A leucine on a surface loop, flanked by two prolines, marks the binding site on this flavin-nucleotide-binding protein from Lactobacillales. A 70-residue minibinder was varied against that site, and each mutant was compared with the current lead, the best design up to that point. All structures and changes in binding were computed, and none was measured.

Target sequence: MKLTTDMKRLITENLAYIATVDNDGNPDIGPKMSIRVYDDETIVYDELTGKQTMANIENNGKAIIAVANESEMSGYRFSGPTQIIREGAFFEDATKWSVDGKHPLPKAAGVMKIEKIWTLAPGPTAGTPVTETEK

Starting binder: GKLSYEEYIALLRAAFKAGESGDIDLIDAAFKLFADVYNAVDSPAHKQEILDLGLEFQDKVEDVFFPYDN

The two are predicted to dock like this:
């Protein structure tokens, strides 16, 4: 499912949070300053400490990312299969991004293939899934 | 002049040792020097060794520098 220009802008300009769940159904949520667009269908972030978020994703691949801008009254949620990648193209890209931006180094890259998107903006469609027919 | 690889490693180890005190400003300075040295070195094998040193340092300071990362 493809990111729009507005979705990419919000991800780039705002702090996003990632929510995960363990296999017993216990939720976990935290901000990741490194959440960013990899391509039109992929969001990546850096695993810095490799704790509960990484453990949950490795166990079940389930995550949701939320970003909002309060002054604009806008936001989105993104979900899809998520992987922890420790080598190869995704990991090398995450390492380069971190070095180039003088950010902390990734122990691994978190990689989400986007399958579902919800708008958080107020209005009659608030909280409803965004469809691929919107361009 | 450009420093030798051994000179870059000596600078990094000194900066990382200073950051092990837990002083946030010293940790920030160590990560900045790390990025500069990583970009200054051309050999892929040397870049990997620098990356390994940076990750080792990051592990040592993570409880002080990333206390809220989950």

In the starting model, that leucine, target Leu105, was surrounded by Phe34 from the binder's second helix and Leu51, Leu55 and Gln58 from its third. Binder Asp36 formed a salt bridge with target Lys102, while Asp59 and Glu62 paired with target Lys107. The binder's C-terminal loop, carrying Phe66, Asp69 and Asn70, ran past target Thr49 toward Asp28.

## Q58V/D69S

For binding to the target, Q58V/D69S was predicted to be harmful. Binder Gln58 had hydrogen-bonded to the backbone of target Leu105, and Asp69 had bonded to target Lys32 and Thr49. Valine has no polar group and serine no charge, so either mutation could have been responsible. The mutant could not be placed reliably on the target.

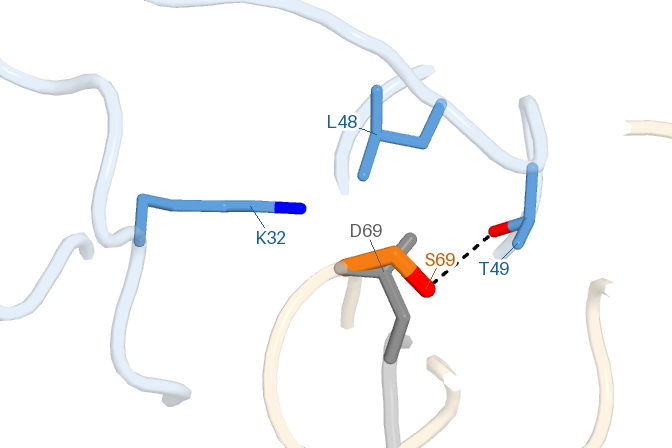
D69S, with the old side chain in gray, the new one in orange, and target Lys32, Leu48 and Thr49 in blue. In every panel, a dashed line is a polar contact in that particular model; a bond that most other predictions lack is treated as absent in the text.

## Y38A

Y38A produced essentially unaltered binding in the prediction. Tyr38, in the binder's second helix, had rested against target Val99, and alanine still reached it. The aromatic ring apparently added little to this small hydrophobic contact, and the starting design remained the current lead.

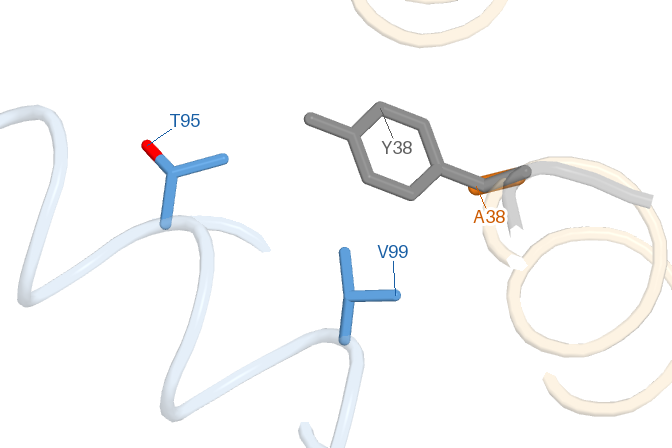
Y38A beside target Thr95 and Val99.

## D59K

D59K made the modelled binder neither tighter nor looser than the current lead, and was not kept. It replaced the third helix's salt bridge from Asp59 to target Lys107 with two neighbouring positive charges, while binder Phe34 gained contact with target Val99. Flexible lysines may have been able to limit the repulsion.

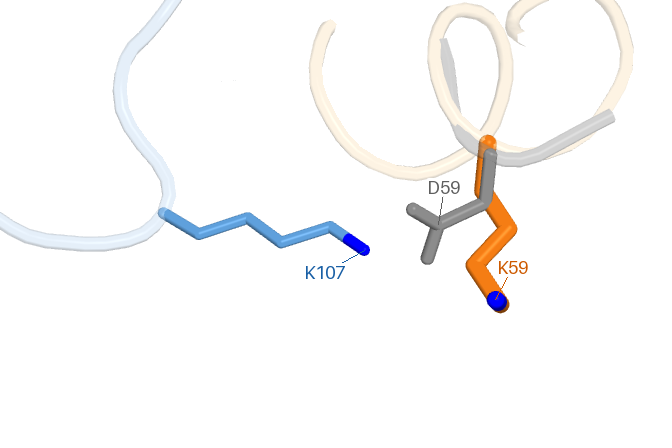
D59K near target Lys107.

## N70R

Owing to N70R, the predicted complex weakened. The binder's terminal asparagine had hydrogen-bonded to target Asp28 and the backbone of Ile29, while its own backbone bonded to target Lys32 and Thr53. No dependable arrangement emerged for the mutant, but arginine was plausibly too long to reproduce that network.

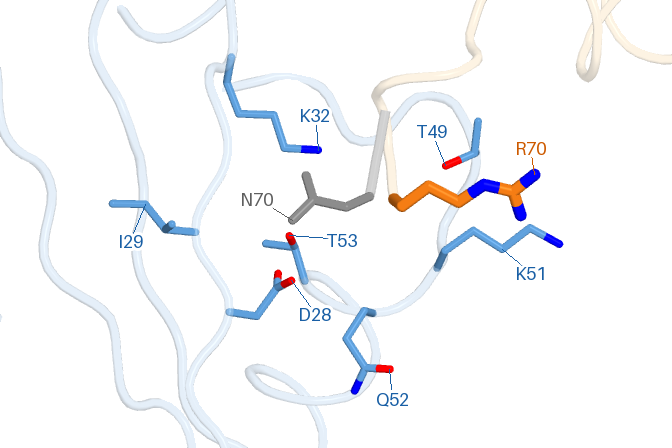
N70R among target Asp28, Ile29, Lys32 and Thr53.

## F31I

F31I was predicted to improve binding greatly. Phe31, in the binder's second helix, had made no consistent contact with the target, whereas isoleucine settled against target Pro104. Binder Glu62 also gained a salt bridge to target Lys51. The smaller, branched side chain may have fitted better beside the proline ring. This mutant became the current lead.

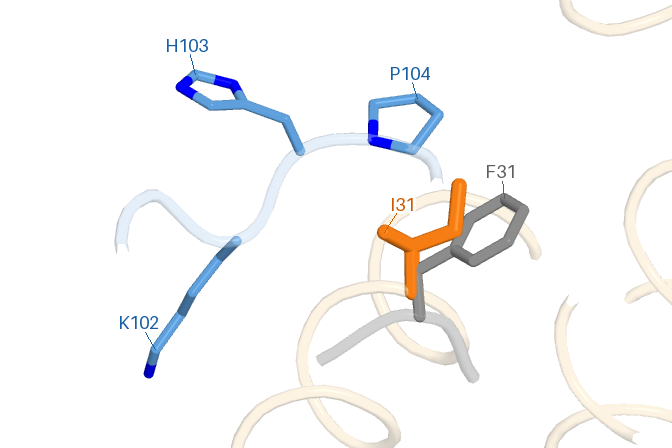
F31I next to target Lys102, His103 and Pro104.

## N70Q

The sequence containing N70Q bound the target more loosely in the model. The binder's last residue lost its bonds to target Asp28, Ile29 and Lys32, holding only a bond between its backbone and that of Thr53. Binder Asp69 gained contacts with target Leu48 and Thr49. Since glutamine carries the same amide one carbon farther out, reach appeared to matter.

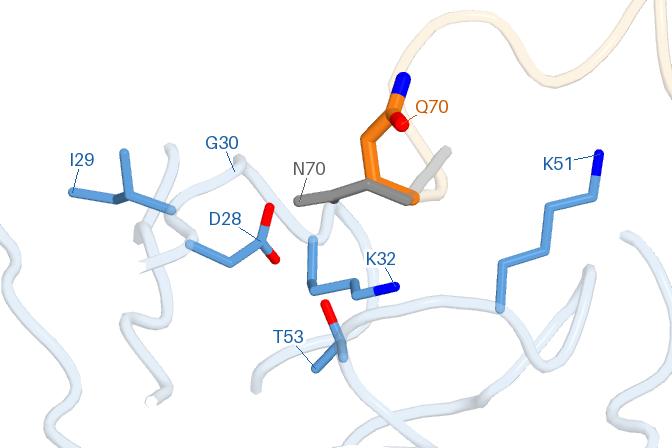
N70Q with target Asp28, Ile29, Lys32 and Thr53.

## D69Q

D69Q was computed to be harmful to binding. In the binder's terminal loop, Asp69 had formed a salt bridge with target Lys32 and hydrogen bonds to both the side chain and backbone of Thr49. Glutamine merely lay against Thr49. Losing those bonds seemingly outweighed any relief from removing a negative charge near target Glu47.

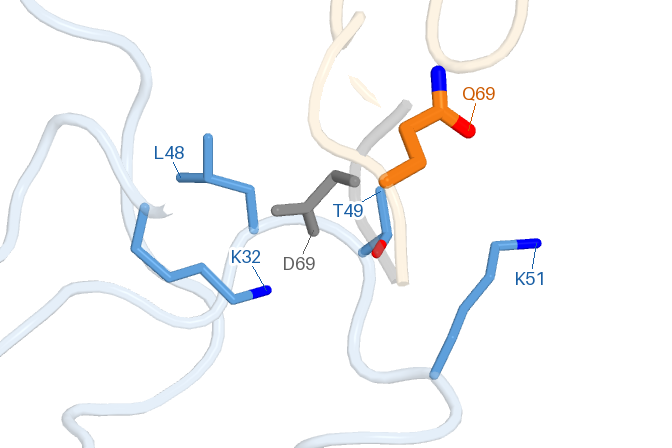
D69Q beside target Lys32, Leu48, Thr49 and Lys51.

## Y38F/N70S

What Y38F/N70S produced was much weaker predicted binding. Phenylalanine preserved the contact with target Val99, but serine lost the terminal hydrogen bonds and only grazed the target. Binder Asp69 also shifted its packing from target Thr49 to Lys32. Earlier single mutations made N70S the likelier cause, although it was never tested alone.

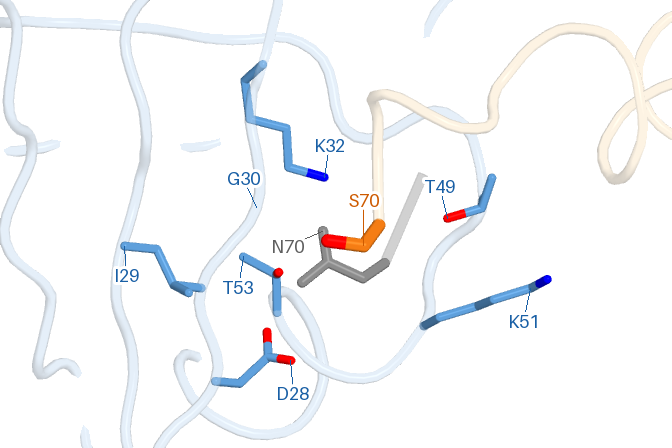
N70S near target Asp28, Ile29, Gly30 and Thr53.

## N39E

N39E left the binder, by prediction, about as tight as the current lead. Asn39, in the binder's second helix, had only brushed target Val99, and glutamate put a negative charge near target Asp100. The position was perhaps too peripheral for that repulsion to matter. The mutation was not carried forward.

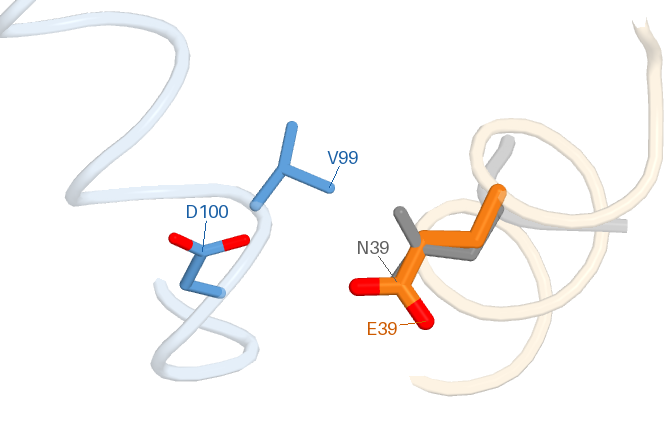
N39E alongside target Val99 and Asp100.

## K32E

With K32E, the modelled complex held together much as before. Both side chains at this second-helix position lay against target Lys102, and the charge reversal yielded no salt bridge. Binder Ile31 lost its contact with target Pro104, suggesting that this contact alone did not account for the benefit of F31I. The current lead was unchanged.

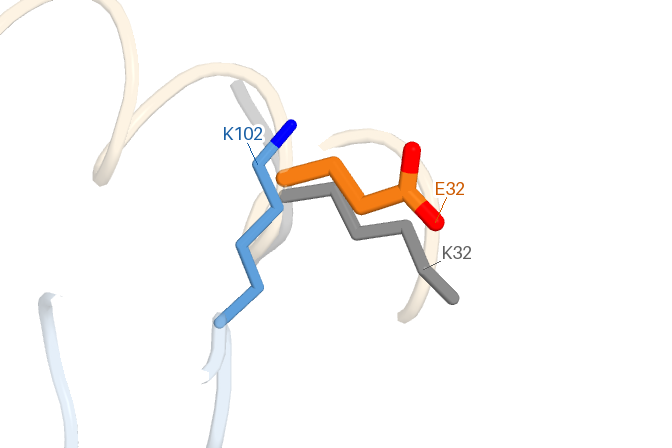
K32E beside target Lys102.

## N70M

N70M was expected to impair binding. Methionine leaned on target Gly30 but made none of the terminal asparagine's hydrogen bonds. Binder Asp69 moved its packing from target Thr49 to Leu48, and binder Phe65 met target Pro104. Nonpolar contact seemed a poor substitute for the bonds at the binder's tip.

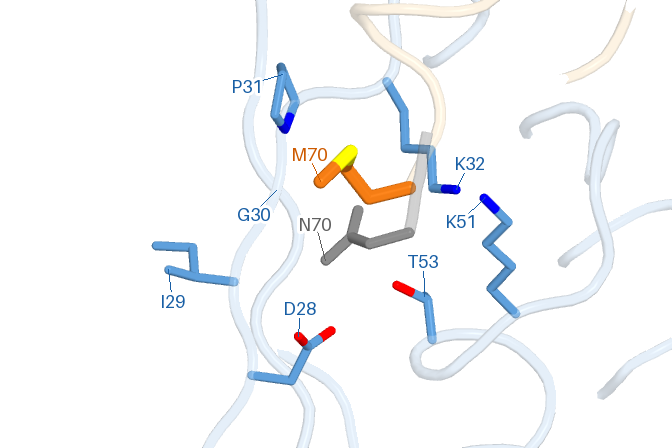
N70M among target Asp28, Ile29, Gly30 and Pro31.

## F66K

The sequence containing F66K was predicted to hold the target more loosely. From the binder's terminal loop, Phe66 had spanned two target loops, touching Leu48 and Thr49 on one and Pro104 on the other. Lysine gave up that packing and brought a positive charge close to target Lys51, and both effects probably contributed.

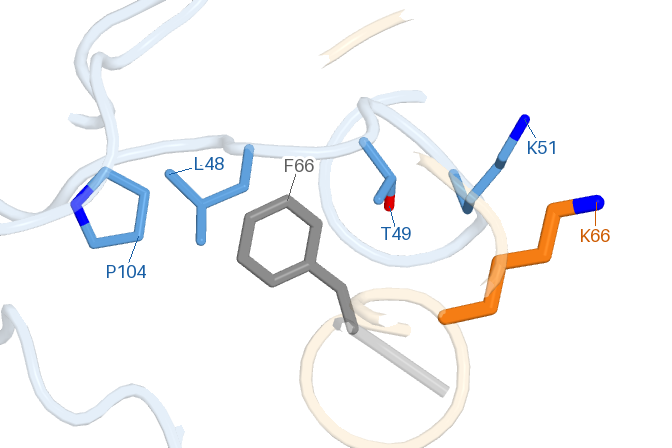
F66K with target Leu48, Thr49, Lys51 and Pro104.

## L55N/F65Y

For predicted binding, L55N/F65Y was beneficial. Both positions lie in the binder's third helix. Leu55 had pressed against target Leu105, whereas asparagine only skimmed Leu105 and Pro106, and either ring at position 65 scarcely reached target Pro104. Binder Ile31, Ala35 and Glu62 lost contacts with target Pro104, Val99 and Lys51, respectively. These contacts did not explain the gain, and neither mutation was tested separately. Both were carried into the current lead.

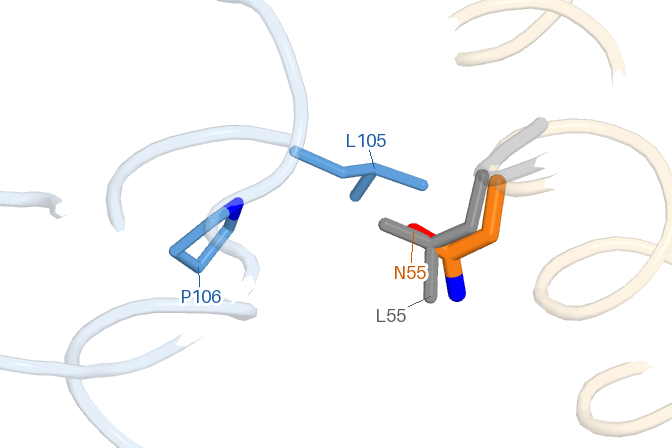
L55N next to target Leu105 and Pro106.

## A45E/E62A

A45E/E62A produced weaker computed binding. Of these two third-helix positions, 45 had no lasting contact with the target before or after. Binder Glu62 had lain against target Thr49 and paired with Lys107, and alanine did neither. That loss was the more plausible cause, though an effect of A45E could not be excluded.

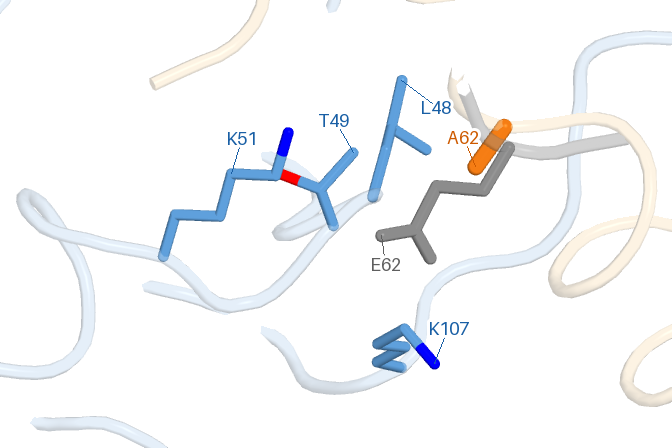
E62A near target Leu48, Thr49, Lys51 and Lys107.

## F34M

F34M made the modelled binder tighter than the current lead. Like phenylalanine, methionine reached from the second helix to target Leu105. Binder Ile31 and Ala35 regained their contacts with target Pro104 and Val99, and the backbone of binder Asn70 picked up a hydrogen bond to target Lys32. A flexible hydrophobic side chain may have let the helix seat more closely. This mutant became the current lead.

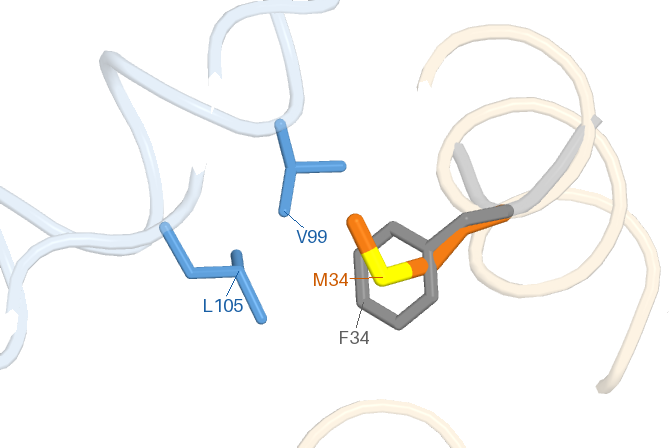
F34M beside target Val99 and Leu105.

## N70Y

Owing to N70Y, the computed complex weakened. Tyrosine lost the hydrogen bonds at the binder's tip and made only glancing contact with target Pro31 and Lys32. Neighbouring Asp69 also lost a hydrogen bond to target Thr49. The ring was probably too bulky for the space that asparagine had occupied.

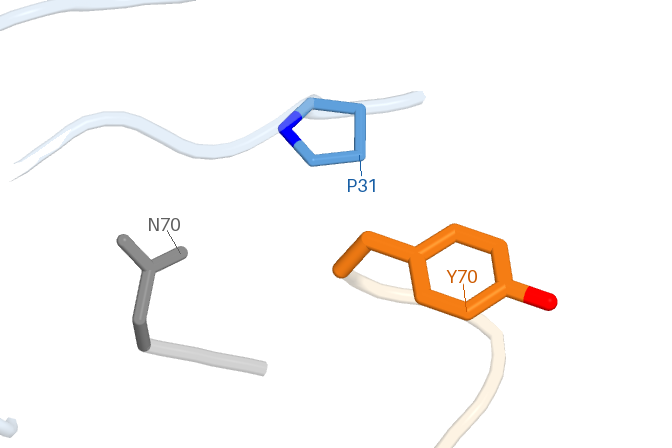
N70Y near target Pro31, with the old binder superimposed on the new pose.

## E62D

E62D impaired binding in the prediction. Aspartate kept this third-helix position's contact with target Thr49 and its salt bridge to Lys107, and binder Asp63 even gained one to target Lys51. The contacts therefore gave no clear explanation, although the shorter side chain may have reached the same partners with poorer geometry.

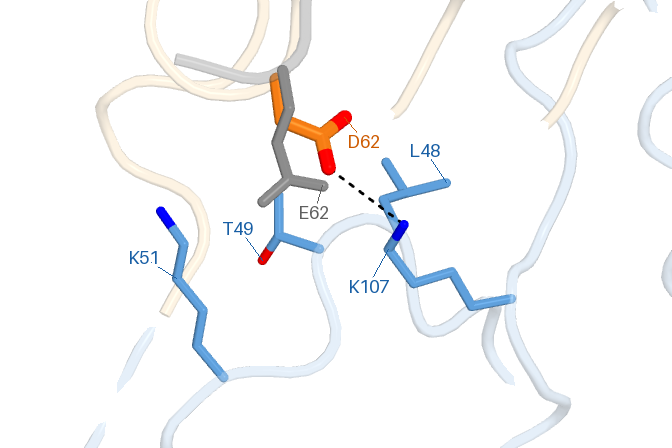
E62D among target Leu48, Thr49, Lys51 and Lys107.

## M34L/N70Y

The sequence containing M34L/N70Y bound more loosely in the model. Leucine maintained the second helix's contact with target Leu105, while the terminal tyrosine traded asparagine's hydrogen bonds for packing against target Met33. N70Y had already been unfavorable alone, so this mutant said little about leucine at binder position 34.

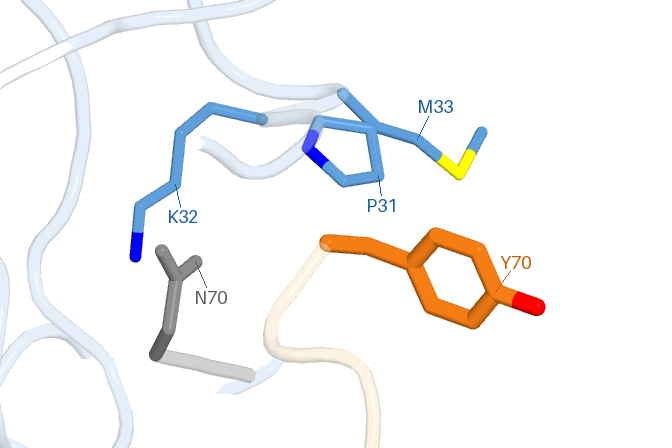
N70Y with target Pro31, Lys32 and Met33, the old binder overlaid on the new pose.

## N70Q in a later background

N70Q, now made alongside F34M and L55N/F65Y, was again predicted to be harmful. Glutamine lost the terminal hydrogen bonds and lay only lightly against target Lys32, Thr49, Lys51 and Thr53. Binder Asp69 gained packing with target Lys32 but lost packing and a hydrogen bond at Thr49. The preference for the shorter amide thus held in both backgrounds.

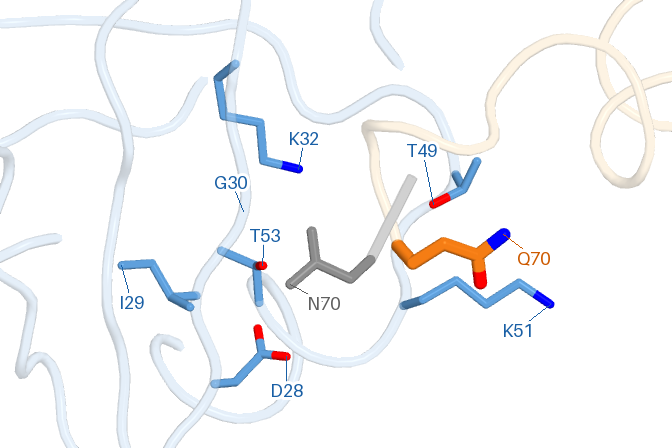
N70Q beside target Asp28, Ile29, Lys32, Thr49 and Thr53.

## The final design and the site's preferences

The best design overall carried F31I/F34M/L55N/F65Y. It was predicted to bind far better than the starting binder, with a confidently modelled interface.

Final binder: GKLSYEEYIALLRAAFKAGESGDIDLIDAAIKLMADVYNAVDSPAHKQEILDLGNEFQDKVEDVYFPYDN

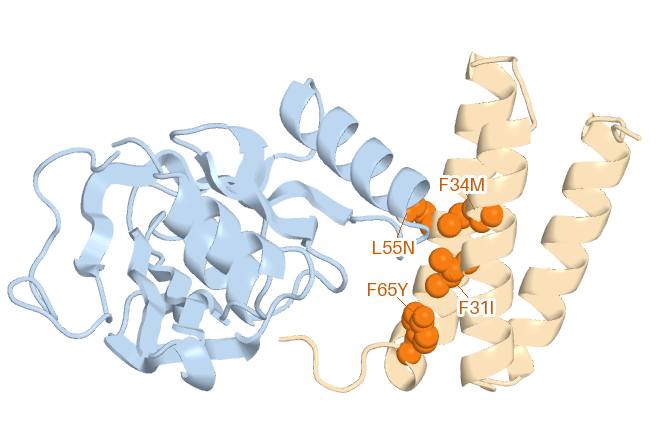
The whole final complex, with the target in pale blue, the binder in pale orange and the side chains that differ from the start as orange spheres.

Around target Pro104 and Leu105, the predictions favored nonaromatic hydrophobic side chains on the binder's second helix, with isoleucine at 31 and methionine at 34 each outperforming phenylalanine. Binder Leu51 and Gln58 completed the packing around Leu105, and Asn55 and Tyr65 were favored as a pair for reasons that remained unclear. Binder positions 32, 38, 39 and 59 each tolerated the one mutation tested there alone.

Around target Thr49 and Asp28, the predictions favored keeping the binder's original chemistry: glutamate at 62 to reach target Lys107, an aromatic ring at 66 to span the two loops, aspartate at 69 for target Lys32 and Thr49, and asparagine at 70 for target Asp28 and Ile29. They argued against shortening the acid at 62, putting a positive charge at 66 or neutralizing 69. Most consistently, they argued against replacing Asn70, where every mutant tried had weaker predicted binding.